# Side-chain substitutions in a minibinder against phosphoribosyl-dephospho-CoA transferase

The target is phosphoribosyl-dephospho-CoA transferase from Gammaproteobacteria.

Target sequence: MYCLGQHKNTKEAPLDILRPHDLLWVDESLSLFHPQGLPEWVSCHWHPALPLVVRRDEDTLSNIPVGIRGSRRCQRAAAWIKQDAIVKVVTPESLIADIAALQRSPFAHYSPILTLIQLHRDLSAWRWGITGSCGYALATGIDVMHQDSDLDLVIFCPHPVLPSIYHSLSQRLQQFSCRVDVQIETPFGAFALNEWLRDGCAMLKTSRGPRLTDNPWHPLQETP

Starting binder sequence: MDMEDFEEAVEEIKEKVKEIKKNGGEFDAEKLFELLLEFFGDDDIDDIDDDLFFMLLDKFSEL

Co-folded model of the target and the binder:
């Protein structure tokens, strides 16, 4: 769902259009919460000018599951926010929508961004976006990238396409010296494309946890 | 990351978490990150994204 990629006033945005990897900014009042409390480093190393990342969890209509990152790789905290606290949304798709903006970016000299620009035409038939550290850098202007950073992409596939099409995509991605990691988003969760193609099965990341599956587009059957 | 390597890591870390708890130790997000870093090393730890990290944290917290 790409309507949030327009960056209009987001206070009235429907909850059902927020997706994992969406970057969220909240107002000055802290609405972050976790039933067990938040780690001490959150108050020291996070502030409202930094985004939160939508994560997978069982949520309610009014509570959005988010992840908080600090300055160190070990500083990861799960939290929730109220939808009413959201003042800005940046989606993975919105970050690649304007190729001229990518070319003018202060990050355009980094290998993963050069790779992203080359892939823009190759991916035009897909609904896709940029995630990970490169997406974060593009969204915030904070230089967290390296010349050897991976390029992390999400591709939205509500239905499977022919296996030969996925194989052709994987072959194209392997032609770059930059490592390109693709997650395929299905209605039931997300999985790593290259692992699915190699193994015939994948770890599906769902709101109820990881599940091994040989068909990511088949509904998971489980008893609560 | 290879599914077999991931499954092996999950089982090895699971046993370490059980041992930590049996000995009265604490298990939290920082400890999970340390165990994952020890198994995967600095180069491969980035294959563990936040979604997977928090799912593992929940899973191992209930051991």
């Amino acid at each position: 769902m790409y309507c949030l990629g327009q960056h209009k006033n987001t206070k009235e945005a429907p909850l059902d259009i927020l997706r994992p990897h969406d970057l969220l900014w909240v107002d000055e009042s802290l609405s972050l919460f976790h039933p067990q409390g938040l780690p001490e480093w959150v108050s020291c190393h996070w502030h409202p000018a930094l985004p939160l990342v939508v994560r997978r969890d069982e949520d309610t209509l009014s509570n959005i599951p988010v992840g908080i990152r600090g300055s160190r790789r070990c500083q990861r905290a799960a939290a929730w926010i109220k939808q009413d606290a959201i003042v800005k949304v940046v989606t993975p798709e919105s970050l690649i929508a304007d190729i001229a903006a990518l070319q003018r970016s202060p990050f355009a000299h980094y290998s993963p961004i050069l790779t992203l620009i080359q892939l823009h035409r190759d991916l035009s038939a897909w609904r896709w976006g940029i995630t990970g550290s490169c997406g974060y850098a593009l969204a915030t202007g904070i230089d967290v990238m390296h010349q050897d950073s991976d390029l992390d992409l999400v591709i939205f596939c509500p239905h499977p396409v022919l296996p030969s099409i996925y194989h052709s995509l994987s072959q194209r991605l392997q032609q770059f010296s930059c490592r390109v990691d693709v997650q395929i988003e299905t209605p039931f969760g997300a999985f790593a494309l290259n692992e699915w193609l190699r193994d015939g099965c994948a770890m599906l990341k769902t709101s109820r946890g990881p599940r091994l599956t040989d068909n990511p587009w088949h509904p998971l059957q489980e008893t609560p | 990351m290879d599914m077999e390597d991931f499954e092996e890591a999950v089982e090895e870390i699971k046993e370490k978490v059980k041992e930590i708890k049996k000995n009265g130790g604490e298990f939290d997000a920082e400890k999970l990150f340390e165990l994952l870093l020890e198994f995967f090393g600095d180069d491969d730890i980035d294959d563990i994204d936040d979604d997977l990290f928090f799912m593992l944290l929940d899973k191992f917290s209930e051991l």

All structures and outcomes described here are computed predictions rather than laboratory measurements.

## Helix 4 and the surface around target R76

Round 1 combines L52F and F54W, and the variant's predicted binding falls far below that of the starting design. Originally, binder L52 rests on target P210, while binder F54 lies against target R55, G67, R76, A77 and A78. The variant cannot be placed reliably. Both side chains grow, so crowding is plausible, but neither can be singled out.

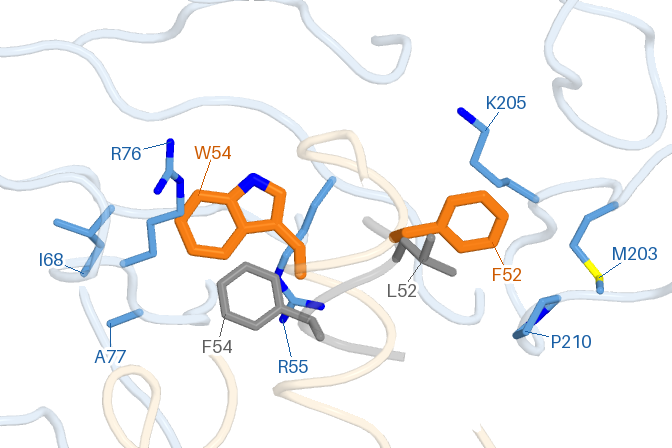
F54W and L52F near target R55, R76 and P210, with old side chains gray, new ones orange and target residues blue. Throughout, dashed lines are the polar contacts of just the one model drawn; the text counts only contacts that most of the models share.

Round 2 pairs F33G with F54H, giving an interface that is likely much worse than the starting one. Glycine removes the ring that covered target R73 and C74, and histidine makes binder position 54 more polar. No dependable pose emerges to show which change matters.

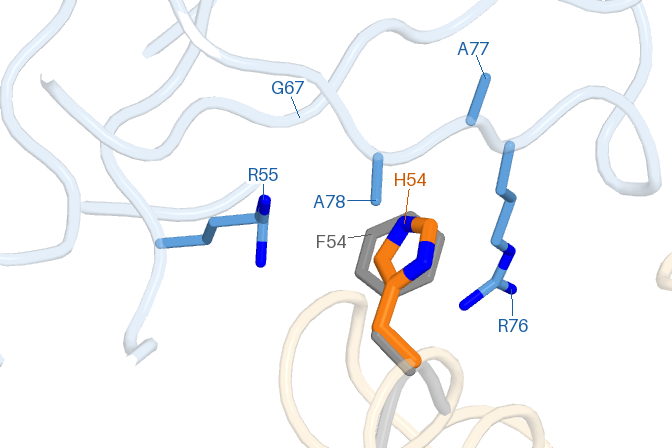
F54H, overlaid on the earlier pose, beside target R55, G67, R76, A77 and A78.

In round 3, D47Y and F54D diminish predicted affinity relative to the start. Binder position 47 trades a salt bridge with target R179 for packing against target E195. Binder D54 pairs with target R69 and R76, but the ring's broad contact disappears and the binder shifts. Charge pairing may be a poor replacement for covering a surface of glycine, alanine and arginine.

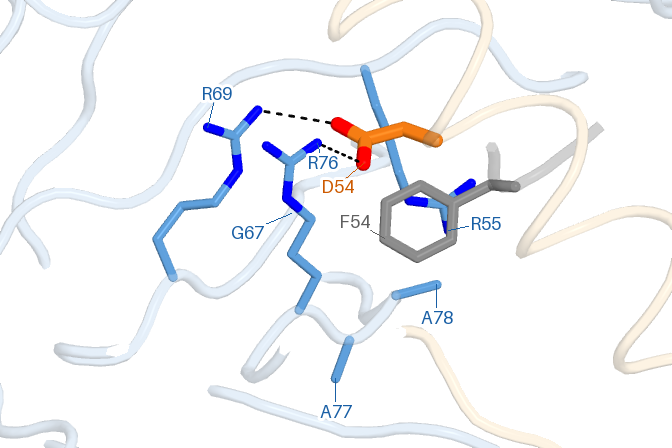
F54D among target R55, R69, R76, A77 and A78.

## The patches around target K205 and P39

Round 4 introduces F33E and M55F, and modelled binding improves on the start. Binder F33 lay against target R73 and C74; E33 keeps the R73 contact and forms salt bridges with target R73 and R76, chemistry well suited to this basic patch. Binder D42 and D46 lose their own bridges to that R73. Binder F55 touches only target G209 and P210, whereas methionine also reached R56, K205 and T206. Both substitutions are carried forward, their contributions unresolved.

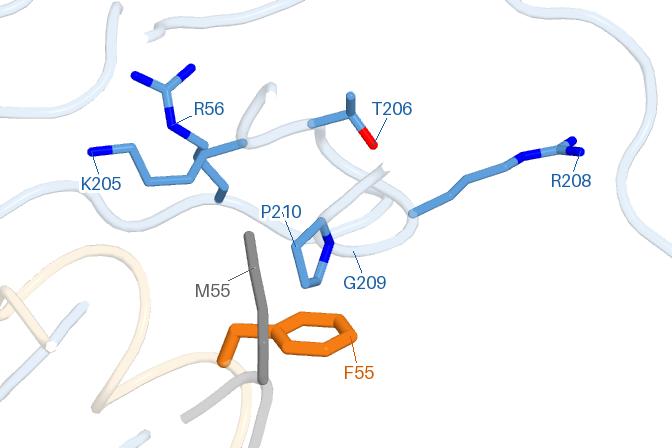
M55F beside target R56, K205, T206, G209 and P210.

After L52R in round 5, the binder is expected to hold the target far more loosely than the best design so far. The leucine, by now nestled against target M203, K205 and P210, gives way to an arginine that bridges to target E195 but sits near the positive K205. Lost packing and the placement of this charge probably outweigh the new salt bridge.

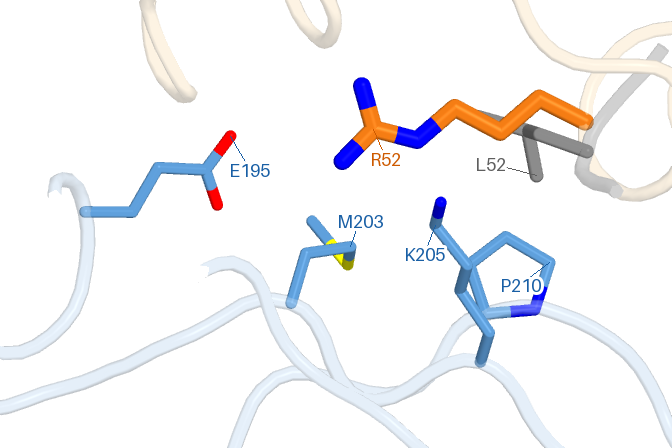
L52R with target E195, M203, K205 and P210.

The round 6 variant, D46E with S61W, is predicted to outperform the best design so far. Binder D46 had no persistent partner, whereas the longer E46 forms a salt bridge with target R179. Binder S61 only grazed target H34 and Q36; tryptophan spreads across target H34, G37, L38 and P39 and hydrogen-bonds to the G37 backbone. An indole offers this loop both a broad face and a hydrogen-bond donor. Either substitution could contribute, and both are kept.

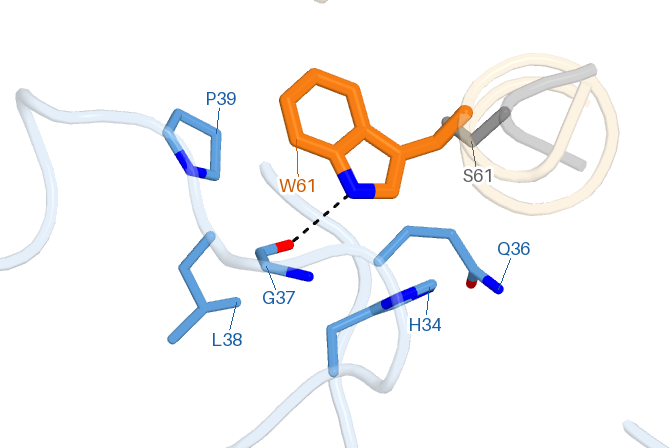
S61W against target H34, Q36, G37, L38 and P39.

Round 7 tests L52K alone, and its interface is likely better than that of the best design so far. Leucine at this stage touches only target P210, while lysine lies along target M203 and K205. Binder M1 and M3 also gain contact with target M203. The contrast with arginine suggests that positive charge is acceptable here if the side chain still packs, although the two were tested in different backgrounds. K52 is retained.

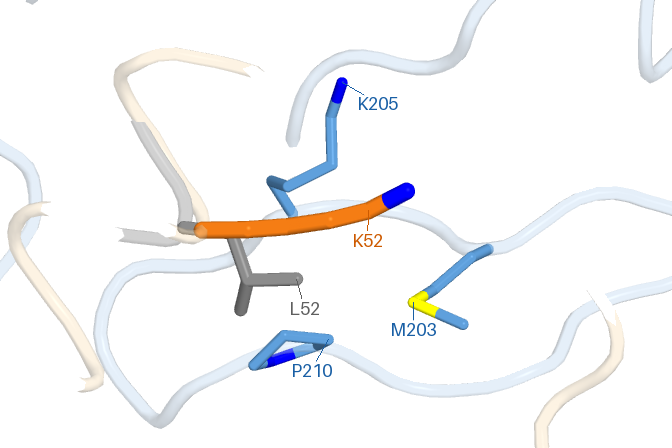
L52K beside target M203, K205 and P210.

## Helix 2 and the neighbouring target loops

In round 8, A29L, E33Y, D47S and L57Y sharply diminish predicted affinity against the best design so far. Previously, binder A29 and L57 both touched target R76, binder E33 bridged to target R73 and R76, and binder D47 brushed target R179. Added bulk and lost negative charge may suit these arginines poorly, but there is no trustworthy pose to confirm this.

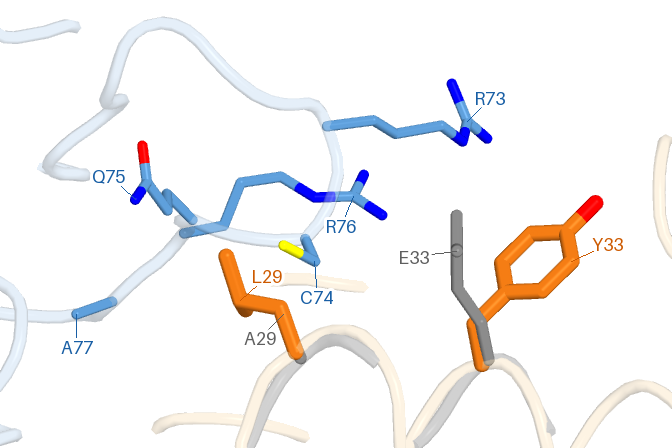
E33Y and A29L, overlaid on the earlier pose, near target R73, C74 and R76.

Round 9 brings A29P, E33F, E46D and K52I, and modelled binding deteriorates relative to the best design so far. The binder shifts, and its P29 scarcely reaches target R76. Binder F33 returns to target R73 and C74 without glutamate's salt bridges, while binder D46 pairs with target R73 instead of R179. Binder I52 keeps target M203 and exchanges K205 for P210. The lost bridges may matter, as may proline's restricted backbone.

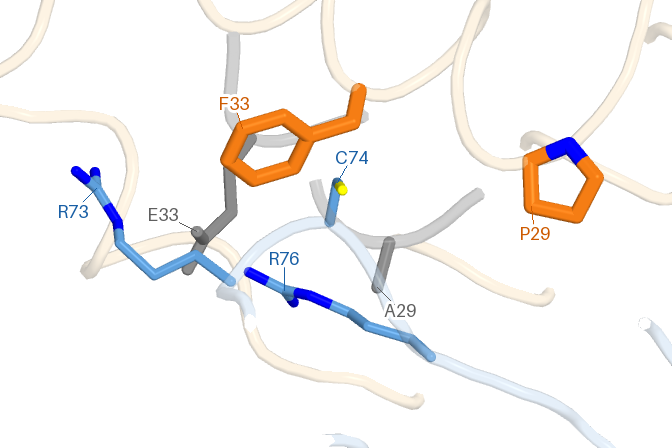
E33F and A29P with target R73, C74 and R76.

After A29Q and F39Y in round 10, the binder's predicted hold is looser than that of the best design so far. Where alanine touched target R76, glutamine hydrogen-bonds to its backbone and rests on target P39. Binder position 39 makes no lasting contact in either form. The pose moves, bringing binder E30 near target E40, and repulsion between these acids may offset the new contacts.

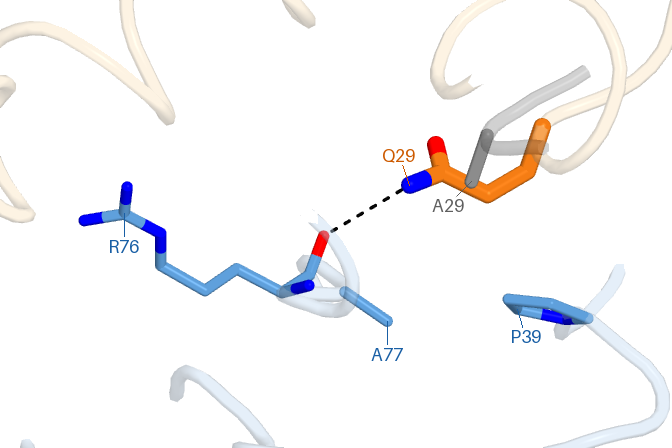
A29Q near target P39, R76 and A77, with the old binder overlaid on the new pose.

The round 11 variant, A29Q with I45L, is predicted to underperform the best design so far by a wide margin. Binder Q29 repeats its contacts from round 10, and binder position 45, previously unengaged, meets target C74 and forms a backbone hydrogen bond to target R76. The pose again moves, and binder M1 leaves target E195 and M203. These contacts do not readily explain so large a decline.

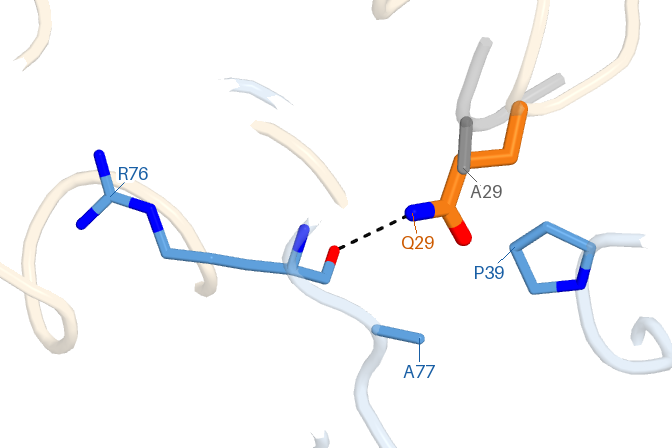
A29Q beside target P39, R76 and A77, with the old binder superimposed on the new pose.

Round 12 combines A29P, E46D, F55M and W61S, and the interface is likely far worse than that of the best design so far. In a shifted pose, binder P29 loses target R76, binder D46 lacks the bridge to target R179, and binder M55 touches target K205 and P210 instead of G209 and P210. Binder S61 offers only a backbone hydrogen bond to target Q36 in place of tryptophan's broad contact. Reversing three previously accepted substitutions plausibly contributes to the loss.

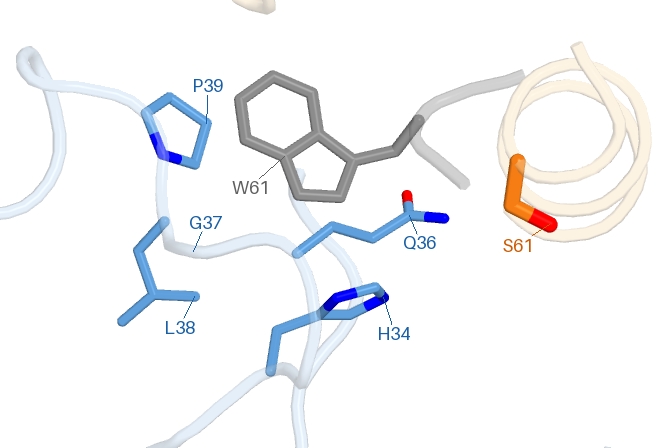
W61S beside target H34, Q36, G37, L38 and P39.

In round 13, F27V, A29Q, E30Q and L32S raise predicted affinity above the best design so far. The binder shifts, and its position 29 leaves target R76 to settle among target Q36, P39, A77 and A78. Its backbone pairs with that of Q36, and it hydrogen-bonds to the G37 and A78 backbones. Binder position 30 moves from target C74 to P39 and E40, bonding to the E40 backbone. Binder E33 gives up its bridge to target R73 and hydrogen-bonds to target W41. Binder V27 newly skims target Q36, while position 32 remains unengaged.

Because A29Q also appears in two poorer variants, its value seems to depend on its neighbours. A neutral Q30 may let helix 2 approach target E40 without repulsion, although no variant isolates this effect. All four substitutions are carried forward.

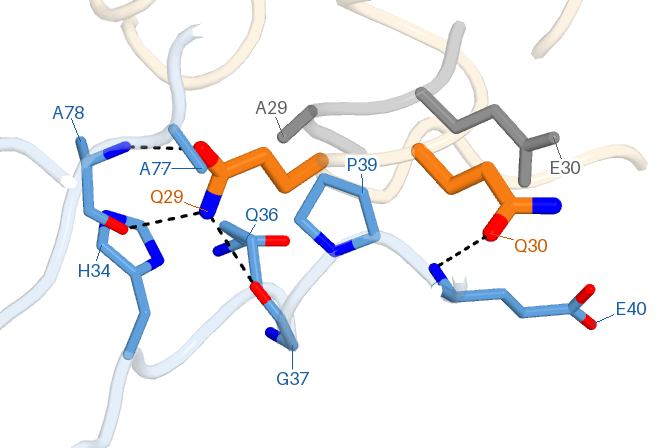
A29Q and E30Q among target Q36, G37, P39, E40 and A78, with the old binder overlaid on the new pose.

Round 14 introduces Q29V and F54A, and computed binding deteriorates greatly relative to the best design so far. Valine cannot reproduce glutamine's side-chain hydrogen bonds, and alanine removes the ring lying between target R55 and A78. The variant has no reliable placement, perhaps because both contacts with target A77 and A78 are cut back together.

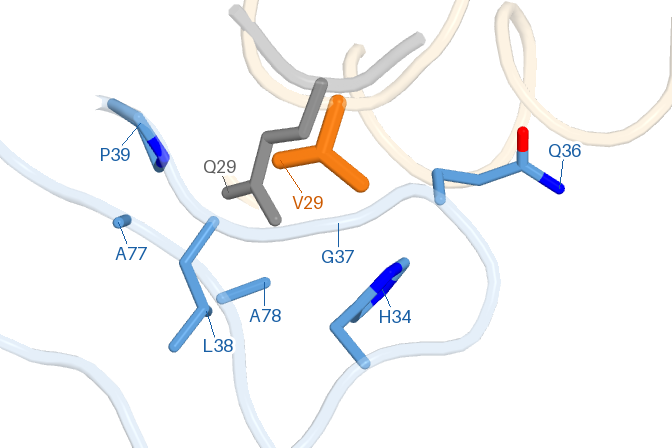
Q29V, overlaid on the earlier pose, near target Q36, G37, P39, A77 and A78.

After Q29A and E33K in round 15, the binder is expected to grip far more loosely than the best design so far. Alanine lacks the amide that bonded to the target backbone, and lysine replaces the partner of target W41 with a positive charge in an arginine-rich region. Either could be costly, but the pose is too uncertain to tell.

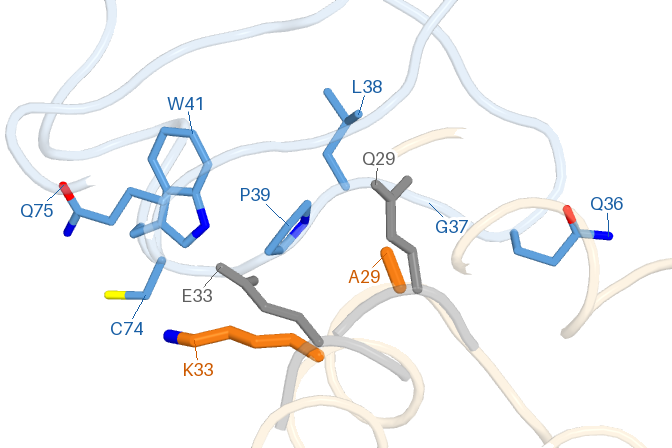
Q29A and E33K near target Q36, P39, W41 and C74.

## Acidic segments and outer contacts

The round 16 variant carries E33I, I45E, I48A and W61Q, and its predicted binding falls far short of the best design so far. Binder I33 touches target A77, losing the hydrogen bond to target W41. Binder E45 gains a salt bridge to target R73 but abandons C74 and R76, and binder A48 loses the backbone hydrogen bonds to both arginines. Binder Q61 keeps target Q36 but not H34. The added charge pair apparently cannot repay these scattered losses.

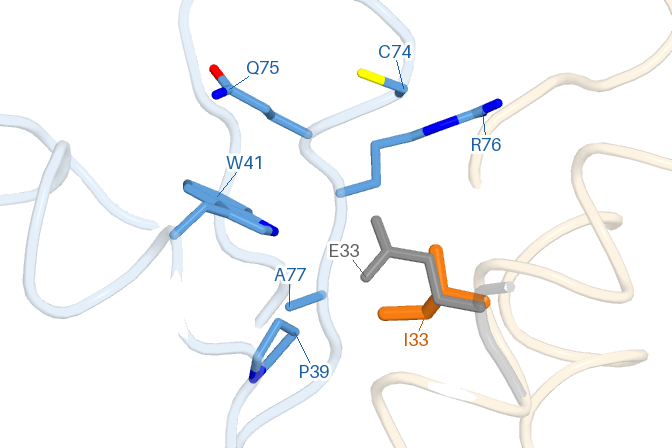
E33I among target P39, W41, R76 and A77.

Round 17 combines D2L, F6D, D50L and F55L, giving an interface likely much worse than that of the best design so far. Binder D2 made only marginal contact, but F6 covered target M203 and P210, binder D50 bridged to target R73 and R76, and binder F55 lay against target R56, K205, G209 and P210. No credible pose results, possibly because aromatic packing and charge pairing are removed together.

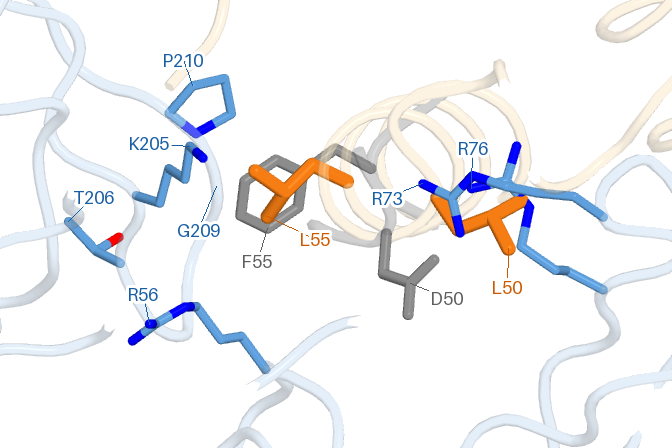
D50L and F55L, overlaid on the earlier pose, near target R56, R73, R76, K205 and P210.

## The interface as a whole

The best design overall comes from round 13 and is predicted to bind far better than the start, with a confidently modelled interface. It carries F27V, A29Q, E30Q, L32S, F33E, D46E, L52K, M55F and S61W.

Final binder sequence: MDMEDFEEAVEEIKEKVKEIKKNGGEVDQQKSEELLLEFFGDDDIEDIDDDKFFFLLDKFWEL

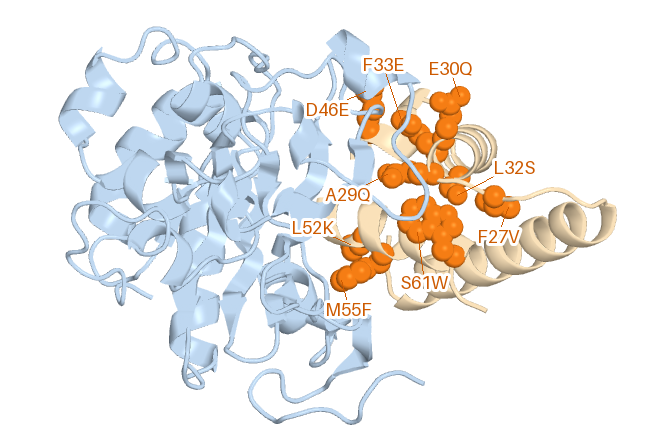
The final complex, with the target pale blue, the binder pale orange and side chains that differ from the start as orange spheres.

The predictions favor a binder with aromatic residues along helix 4: F54 against target G67 and R76 to A78, F55 against target G209 and P210, and W61 by target H34. Binder M3, F6 and K52 supply packing around target M203, while the binder's acidic D49, D50 and D51 complement target R56, R73, R76 and K205. On helix 2, they favor neutral amides at positions 29 and 30 to meet exposed target backbone, and glutamate at 33 beside target W41.

The predictions disfavor arginine at binder position 52 and, more tentatively, proline at 29, an acid close to target E40, and salt bridges gained at the expense of packing. Every variant that replaces binder F54 or E33 also fares worse, though always alongside other substitutions, so both are best preserved.